Side-chain replacements in a minibinder against a ParB/Sulfiredoxin domain-containing protein

The starting design is a 64-residue minibinder, modelled with its first helix lying across the target, a ParB/Sulfiredoxin domain-containing protein.

Target sequence, possibly a single domain: MKYENSKGIDRQNMPQIAAENVPGFLDWCTTNGVGFVKERVKVKTLLPTQSEYNEEKVEKMRSAPYSVLSKPIVVSDDNYILDGHHRYSALLANDGNNLIEIYRVRCDIVELLIAAHKFPLTFYKGLKESRKKFSDFI

Starting design: SEREYEKQRLKTFVRALLELALHTGDEKVRRAARAVGDEYERLFGESGEEDVREALEDIKRKLQ

A model of the two together, with the target as the first chain:
Amino acid sequence: MKYENSKGIDRQNMPQIAAENVPGFLDWCTTNGVGFVKERVKVKTLLPTQSEYNEEKVEKMRSAPYSVLSKPIVVSDDNYILDGHHRYSALLANDGNNLIEIYRVRCDIVELLIAAHKFPLTFYKGLKESRKKFSDFI
Amino acid sequence: SEREYEKQRLKTFVRALLELALHTGDEKVRRAARAVGDEYERLFGESGEEDVREALEDIKRKLQ
């Protein structure tokens, strides 16, 4: 399935950050001069960066426990999602007017993608030797 | 290997920036894609590897 309003990056080429590494990513950004804030925003104000989503994964996410759905989504200053697209889609399908917590990194989506790429624990689904299995070992 | 992993990561990132540039038409993004593509070529372009050669041709084509 495809988002109609995204920045058009294939999911395989999106930098992925495991949930347990998001705090480390945010600290890393701060160390490199890019701050962040934690905010509450309406789901519908966020914009997708990747071009597609897995419909089955979104449906599974809609029935996930609150502890999963409540994890903050990582976004840029211009409201584009770096991490949390499937959670975003599930939350949007429930009620786009709901307030959710986000981490807003103080840069535009281009700079955020660069920062994510440089973060050592970021992985790519299109990279067969990626570190996406790192969470399986912890 | 660590070099192979870094090679594939940088190639993937260039592709992400190219997709963003093509989708948006944004010249800032196009310049960023070119800069990272030049870095990819600098780091891996003399390896003689076919996958690198193919990637560089694809990058050049998409930046035309």
């Amino acid at each position: 399935m495809k988002y109609e309003n995204s920045k058009g990056i294939d999911r395989q080429n999106m930098p992925q950050i495991a949930a347990e590494n998001v705090p480390g990513f945010l600290d890393w950004c701060t160390t490199n001069g890019v701050g962040f804030v934690k905010e509450r925003v309406k789901v519908k104000t966020l914009l997708p960066t990747q071009s597609e989503y897995n419909e089955e994964k979104v449906e599974k996410m809609r029935s996930a426990p609150y502890s999963v759905l409540s994890k903050p989504i990582v976004v840029s200053d211009d409201n584009y999602i770096l991490d949390g697209h499937h959670r975003y889609s599930a939350l949007l399908a429930n009620d786009g007017n709901n307030l959710i917590e986000i981490y807003r990194v103080r840069c535009d989506i281009v700079e955020l993608l660069i920062a994510a790429h440089k973060f050592p624990l970021t992985f790519y689904k299109g990279l067969k030797e990626s570190r996406k299995k790192f969470s399986d070992f912890i | 290997s660590e070099r192979e992993y870094e090679k594939q990561r940088l190639k993937t990132f260039v592709r992400a920036l190219l997709e963003l540039a093509l989708h948006t038409g944004d010249e800032k993004v196009r310049r960023a894609a070119r800069a990272v593509g030049d870095e990819y070529e600098r780091l891996f372009g003399e390896s003689g590897e076919e996958d690198v050669r193919e990637a560089l041709e694809d990058i050049k084509r998409k930046l035309q």

Along binder helix 1, Tyr5 and Gln8 meet target Leu127, Arg9 and Thr12 meet target Tyr124, and Phe13 rests on a target helix. Ala16, Glu19, Leu20 and His23 follow the target loop from Ser6 to Asp10. From helix 2, Lys28 forms a salt bridge with target Asp108.

All structures and outcomes here are computed, and none is confirmed by experiment. Each step edits the best binder so far, called the baseline.

The first step changes Arg9 to Ala and Leu20 to Val. Arg9 lies against target His117 and Tyr124 and hydrogen-bonds to the nearby backbone, while Leu20 touches target Lys7 and Ile9. The variant's predicted affinity sinks far below the baseline. No reliable pose emerges. Both side chains shrink, so lost packing is plausible, but their effects cannot be separated.

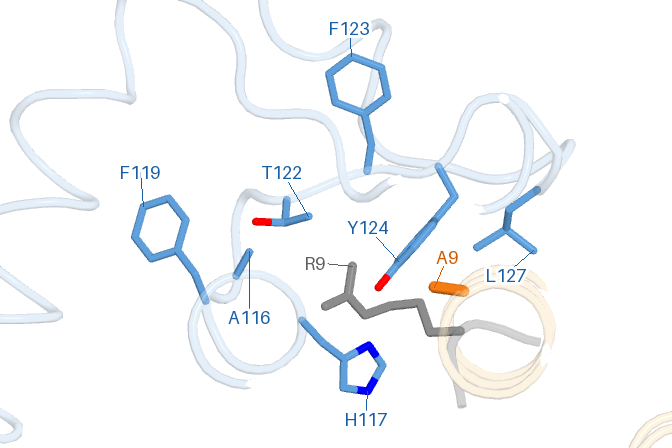
Arg9 to Ala, overlaid on the earlier pose near target His117 and Tyr124, with the old side chain gray, the new one orange and target residues blue. Throughout, dashed lines are the polar contacts of just the one model drawn; the description keeps to bonds found in a majority of the models.

Next come Glu6 to Gln in helix 1 and Val29 to Ala in helix 2. Glu6 has no lasting target contact, and Val29 only grazes target Val110. According to the prediction, this variant binds far better than the baseline. Neither new residue adds a contact, but binder Lys28 now lies against target Asp108, Val110 and Glu111. A smaller residue 29 may let helix 2 settle closer, although neither replacement is tested alone. Both are carried forward.

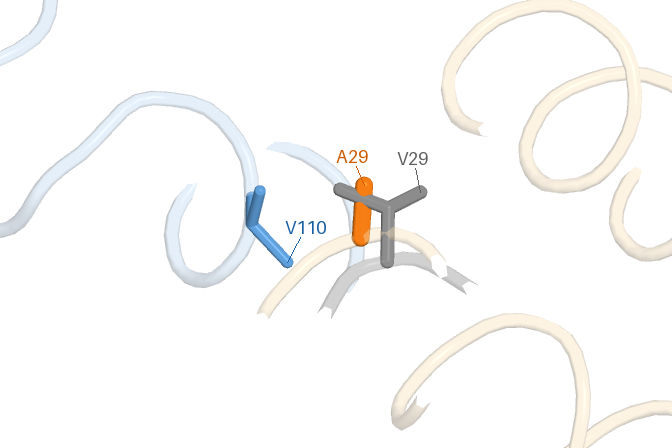
Val29 to Ala beside target Val110.

The following step changes Arg9 to Phe and Phe13 to Tyr. Arg9 now bonds to the backbone of target His117, Phe119 and Thr122, and Phe13 covers target Leu113, Ile114 and His117. Consider this pair, which is expected to worsen binding greatly. The binder shifts, placing Phe9 on target Tyr124 and Phe134, and Tyr13 on target His117, Tyr124 and Phe137. The added hydroxyl may be unwelcome on the nonpolar patch that Phe13 occupies.

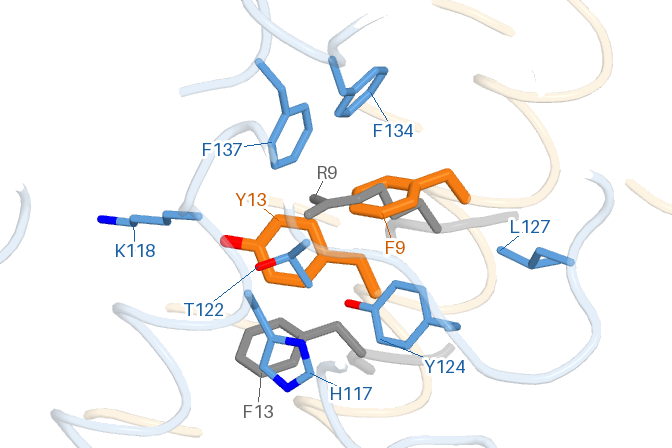
Arg9 to Phe and Phe13 to Tyr, with target His117, Tyr124, Phe134 and Phe137.

Leu20 to Glu alters the helix 1 residue resting on target Lys7 and Ile9. It hurts predicted binding severely. The variant has no dependable pose to inspect, but a likely cost is burying a carboxylate where leucine meets hydrocarbon.

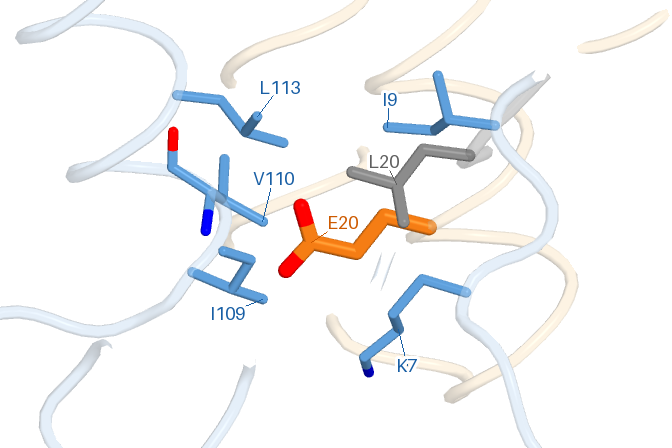
Leu20 to Glu, overlaid on the earlier pose near target Lys7, Ile9 and Val110.

Arg9 to Tyr is paired with Thr12 to Leu. Both original residues touch target Tyr124, with Arg9 also on target His117 and Thr12 on target Asn13. The pair greatly weakens modelled binding. Tyr9 keeps a bond to the target His117 backbone, while Leu12 leaves target Asn13 and reaches Leu127. Binder Phe13 loses target Leu113, suggesting that the added bulk disturbs neighbouring packing.

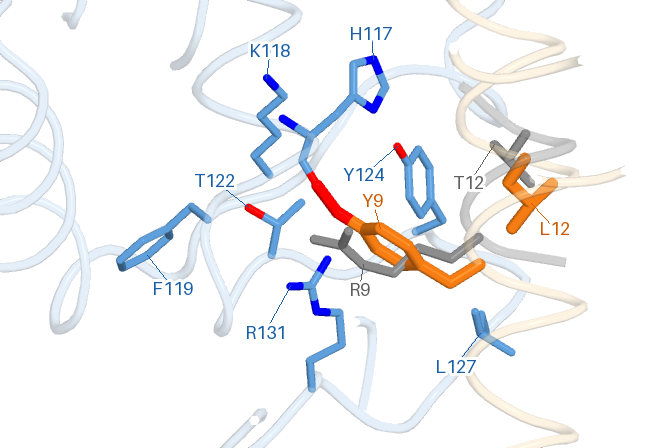
Arg9 to Tyr and Thr12 to Leu, with target His117, Tyr124 and Leu127.

Thr24 to Tyr enlarges a residue that touches target Lys7 near the end of helix 1. The variant's computed affinity falls below the baseline. Tyr24 keeps that contact and bonds to the backbone of target Ser6, but binder His23 loses its own bond there, and Glu19 loses packing against target Asp10. The ring seems to gain its place at its neighbours' expense.

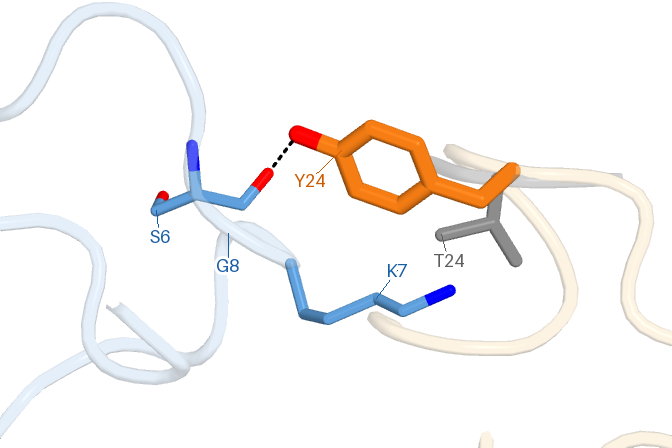
Thr24 to Tyr beside target Ser6, Lys7 and Gly8.

Another step combines Phe13 to Asn with Asp26 to Trp. Phe13 sits on target Leu113, Ile114 and His117, while Asp26, in a binder loop, brushes target Val110. According to the prediction, the variant binds far worse than the baseline. It cannot be placed with confidence. Losing the nonpolar ring is a likely cause, though the tryptophan may contribute.

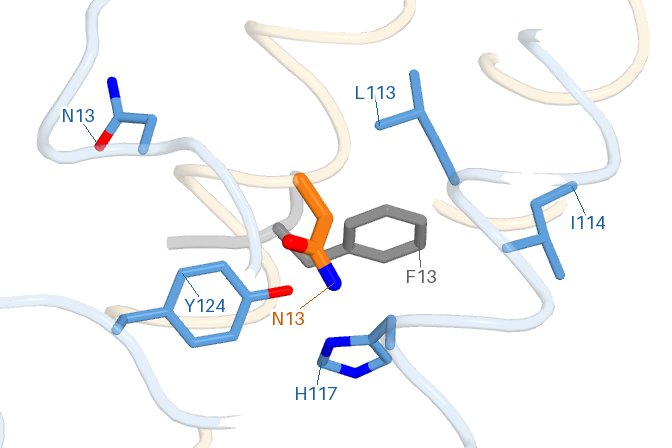
Phe13 to Asn, overlaid on the earlier pose near target Leu113, Ile114 and His117.

Phe13 to His changes only the ring on that same patch. This replacement is expected to worsen binding sharply. His13 keeps target Ile114 and His117 but no longer reaches Leu113. Aromatic character alone appears insufficient, probably because the patch suits a larger, less polar ring.

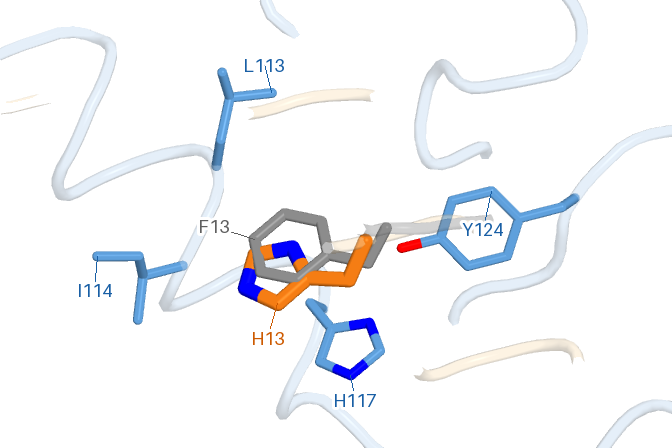
Phe13 to His, with target Leu113, Ile114, His117 and Tyr124.

Glu19 to Pro comes with Lys28 to Tyr. Glu19 hydrogen-bonds to target Asn13 and the Asp10 backbone, and Lys28 forms salt bridges with target Asp108 and Glu111. Together the replacements hurt predicted binding badly. The binder moves, Pro19 makes no stable contact, and Tyr28 retains only packing against target Glu111. Proline may distort helix 1, and tyrosine cannot supply the charge that complements the acidic patch.

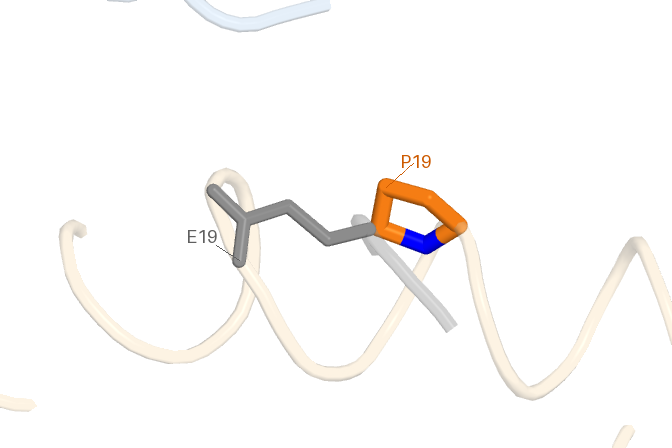
Glu19 to Pro, with the old binder overlaid on the new pose and no target residue near enough to draw.

The next step takes Phe13 to Tyr and Leu20 to Ile, editing the contacts with the target Leu113 patch and with target Lys7 and Ile9, respectively. The pair strongly weakens computed binding. In a shifted pose, Tyr13 lies on target His117 and Lys118, and Ile20 moves to target Leu113. The hydroxyl, isoleucine's branching near the backbone, or both may spoil the fit.

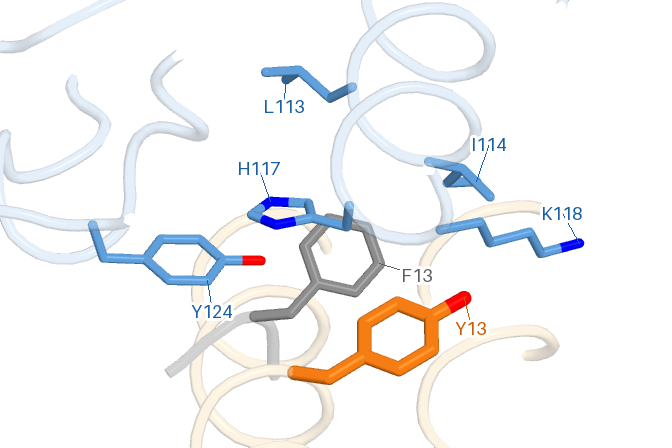
Phe13 to Tyr, with target Leu113, Ile114, His117 and Lys118.

Phe13 to Asp puts a charge where the ring meets target Leu113, Ile114 and His117. The variant's predicted affinity drops far below the baseline. Asp13 hydrogen-bonds to target His117 and Tyr124 but leaves both aliphatic residues. The new bonds apparently do not repay the lost hydrophobic burial.

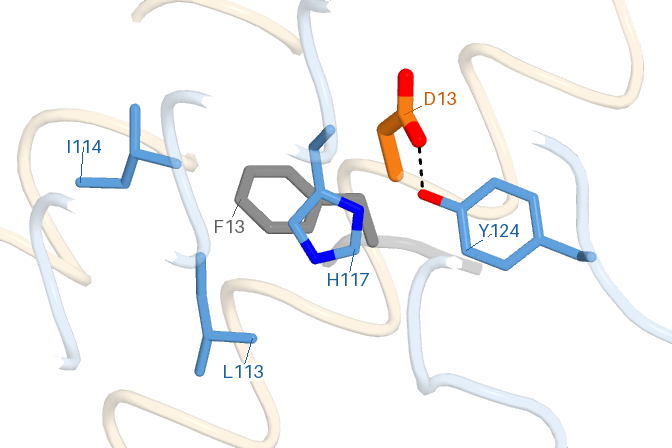
Phe13 to Asp among target Leu113, Ile114, His117 and Tyr124.

Thr12 to His and Glu19 to His change two helix 1 residues that both contact target Asn13. According to the prediction, the variant binds worse than the baseline. His12 bonds to target Asn13 and the Gln12 backbone, and His19 to the backbone of target Lys7 and Gly8. Binder His23 loses its hold on that loop, so His19 may be displacing a useful neighbour.

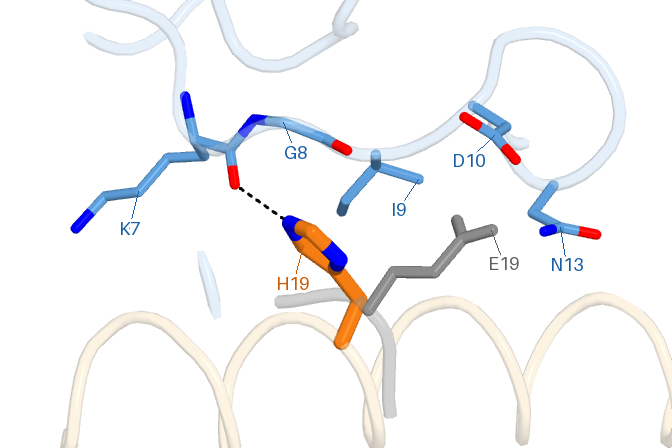
Glu19 to His beside target Lys7, Gly8, Ile9, Asp10 and Asn13.

Glu19 to Phe and Leu20 to Asp replace adjacent residues that both lean on target Ile9. Consider this combination, which is expected to make binding much worse. No trustworthy pose results. The acid at position 20 probably carries the same penalty as glutamate, and Phe19 cannot make the side-chain hydrogen bonds of Glu19.

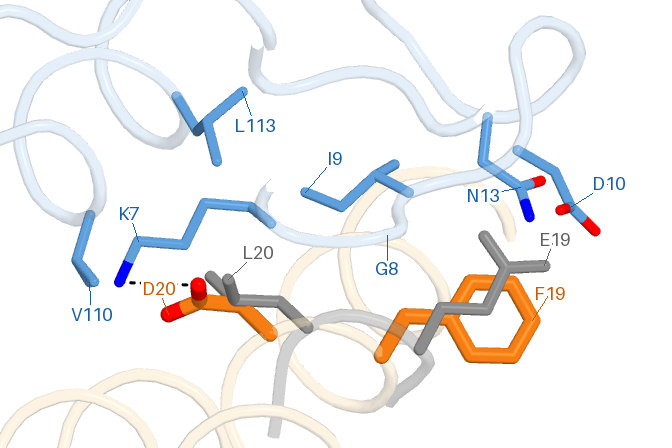
Glu19 to Phe and Leu20 to Asp, with target Lys7, Ile9, Asp10 and Asn13.

Val36 to Phe enlarges a helix 2 residue with no consistent target contact. It helps predicted binding. Phe36 reaches target Ile114 and Lys118, probably extending the nonpolar contact around binder Phe13 across a gap that valine cannot span. The replacement joins the baseline.

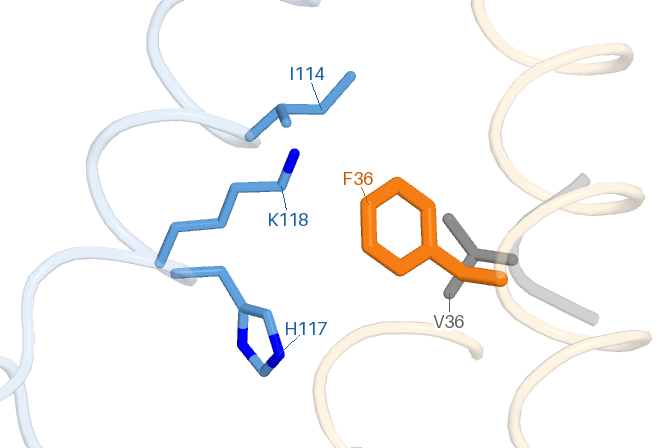
Val36 to Phe, with target Ile114, His117 and Lys118.

Ser1 to Tyr is combined with Ala29 to Gln. Ser1, at the binder's tip, has no regular partner, and Ala29 just skims target Val110. The pair greatly weakens modelled binding. Tyr1 only brushes target Phe134 and Phe137. Gln29 presses on target Val110, while binder Lys28 loses its packing there and on target Asp108. This fits a need for little bulk at position 29, without isolating it.

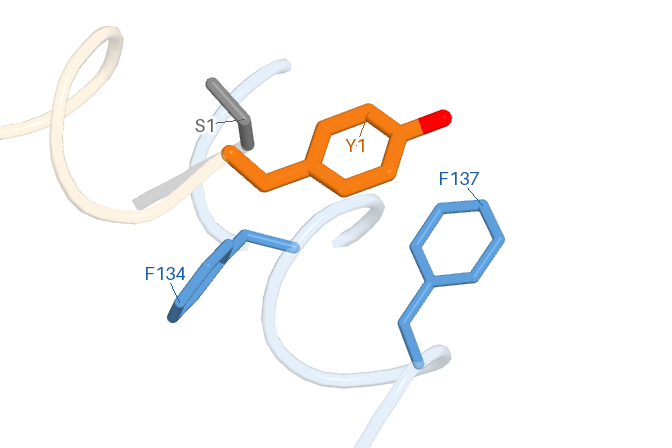
Ser1 to Tyr near target Phe134 and Phe137.

Arg9 to Thr shortens the side chain that bonds to the backbone of target His117, Phe119 and Thr122. The variant's predicted affinity stays about level with the baseline, which keeps Arg9. Thr9 loses those bonds but still touches target Tyr124 and Leu127. The bonds thus seem dispensable, at least with Phe36 present, and the earlier losses involving position 9 may owe much to the accompanying replacements.

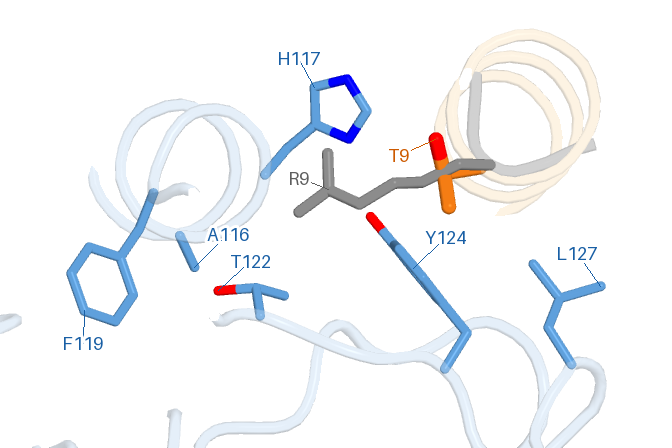
Arg9 to Thr, with target His117, Thr122, Tyr124 and Leu127.

Ala16 to Ser adds a hydroxyl where helix 1 meets target Ile9 and Asn13. According to the prediction, the variant binds much as the baseline does, and Ala16 stays. Ser16 keeps both contacts, presumably because it is small enough for the same space.

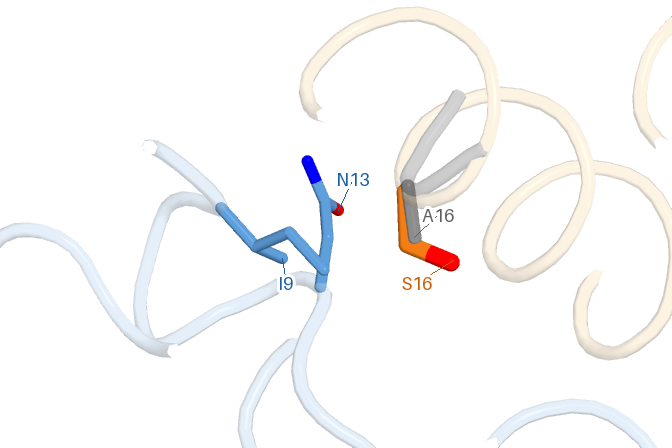
Ala16 to Ser beside target Ile9 and Asn13.

Glu2 to Leu replaces a residue early in helix 1 that forms a salt bridge with target Arg131. This replacement is expected to leave binding about the same, and it is not kept. Leu2 gives up the bridge and only grazes target Phe137. A peripheral salt bridge probably contributes little when water competes for both charges.

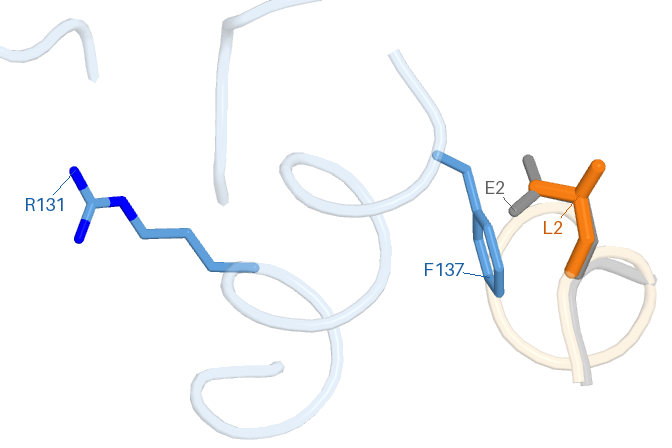
Glu2 to Leu near target Arg131 and Phe137.

The best design overall carries Glu6 to Gln, Val29 to Ala and Val36 to Phe. Its interface is confidently modelled, and it is predicted to bind far better than the start.

Final design: SEREYQKQRLKTFVRALLELALHTGDEKARRAARAFGDEYERLFGESGEEDVREALEDIKRKLQ

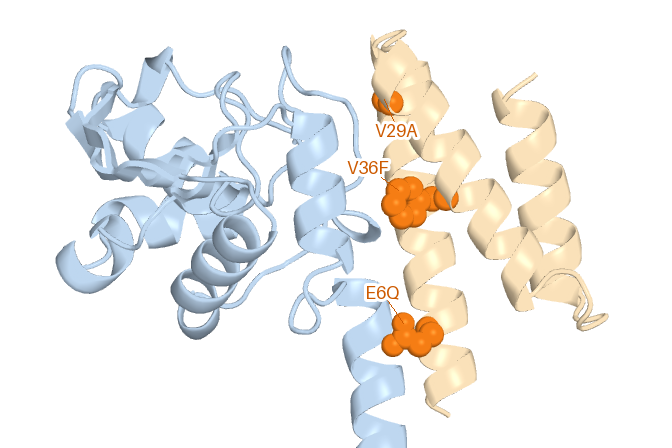
The whole final complex, with the target pale blue, the binder pale orange and side chains that differ from the start as orange spheres.

For this target, the predictions favor a nonpolar centre on the binder: Phe13 on target Leu113, Ile114 and His117, Leu20 on target Ile9, and Phe36 on target Ile114 and Lys118. Around it they favor Glu19 and His23 hydrogen-bonding to the target loop, Thr12 beside target Asn13, and a positive Lys28 facing target Asp108 and Glu111 with a small residue at 29. These surrounding preferences are less certain, since they rest on paired replacements and shifts in neighbouring contacts.

Binder positions 2, 9 and 16 tolerate leucine, threonine and serine, respectively. The predictions disfavor polar or charged side chains at 13, acids at 20, a bulky ring at 24 and probably proline within helix 1. They also give little reason to add a hydrogen bond that costs existing packing.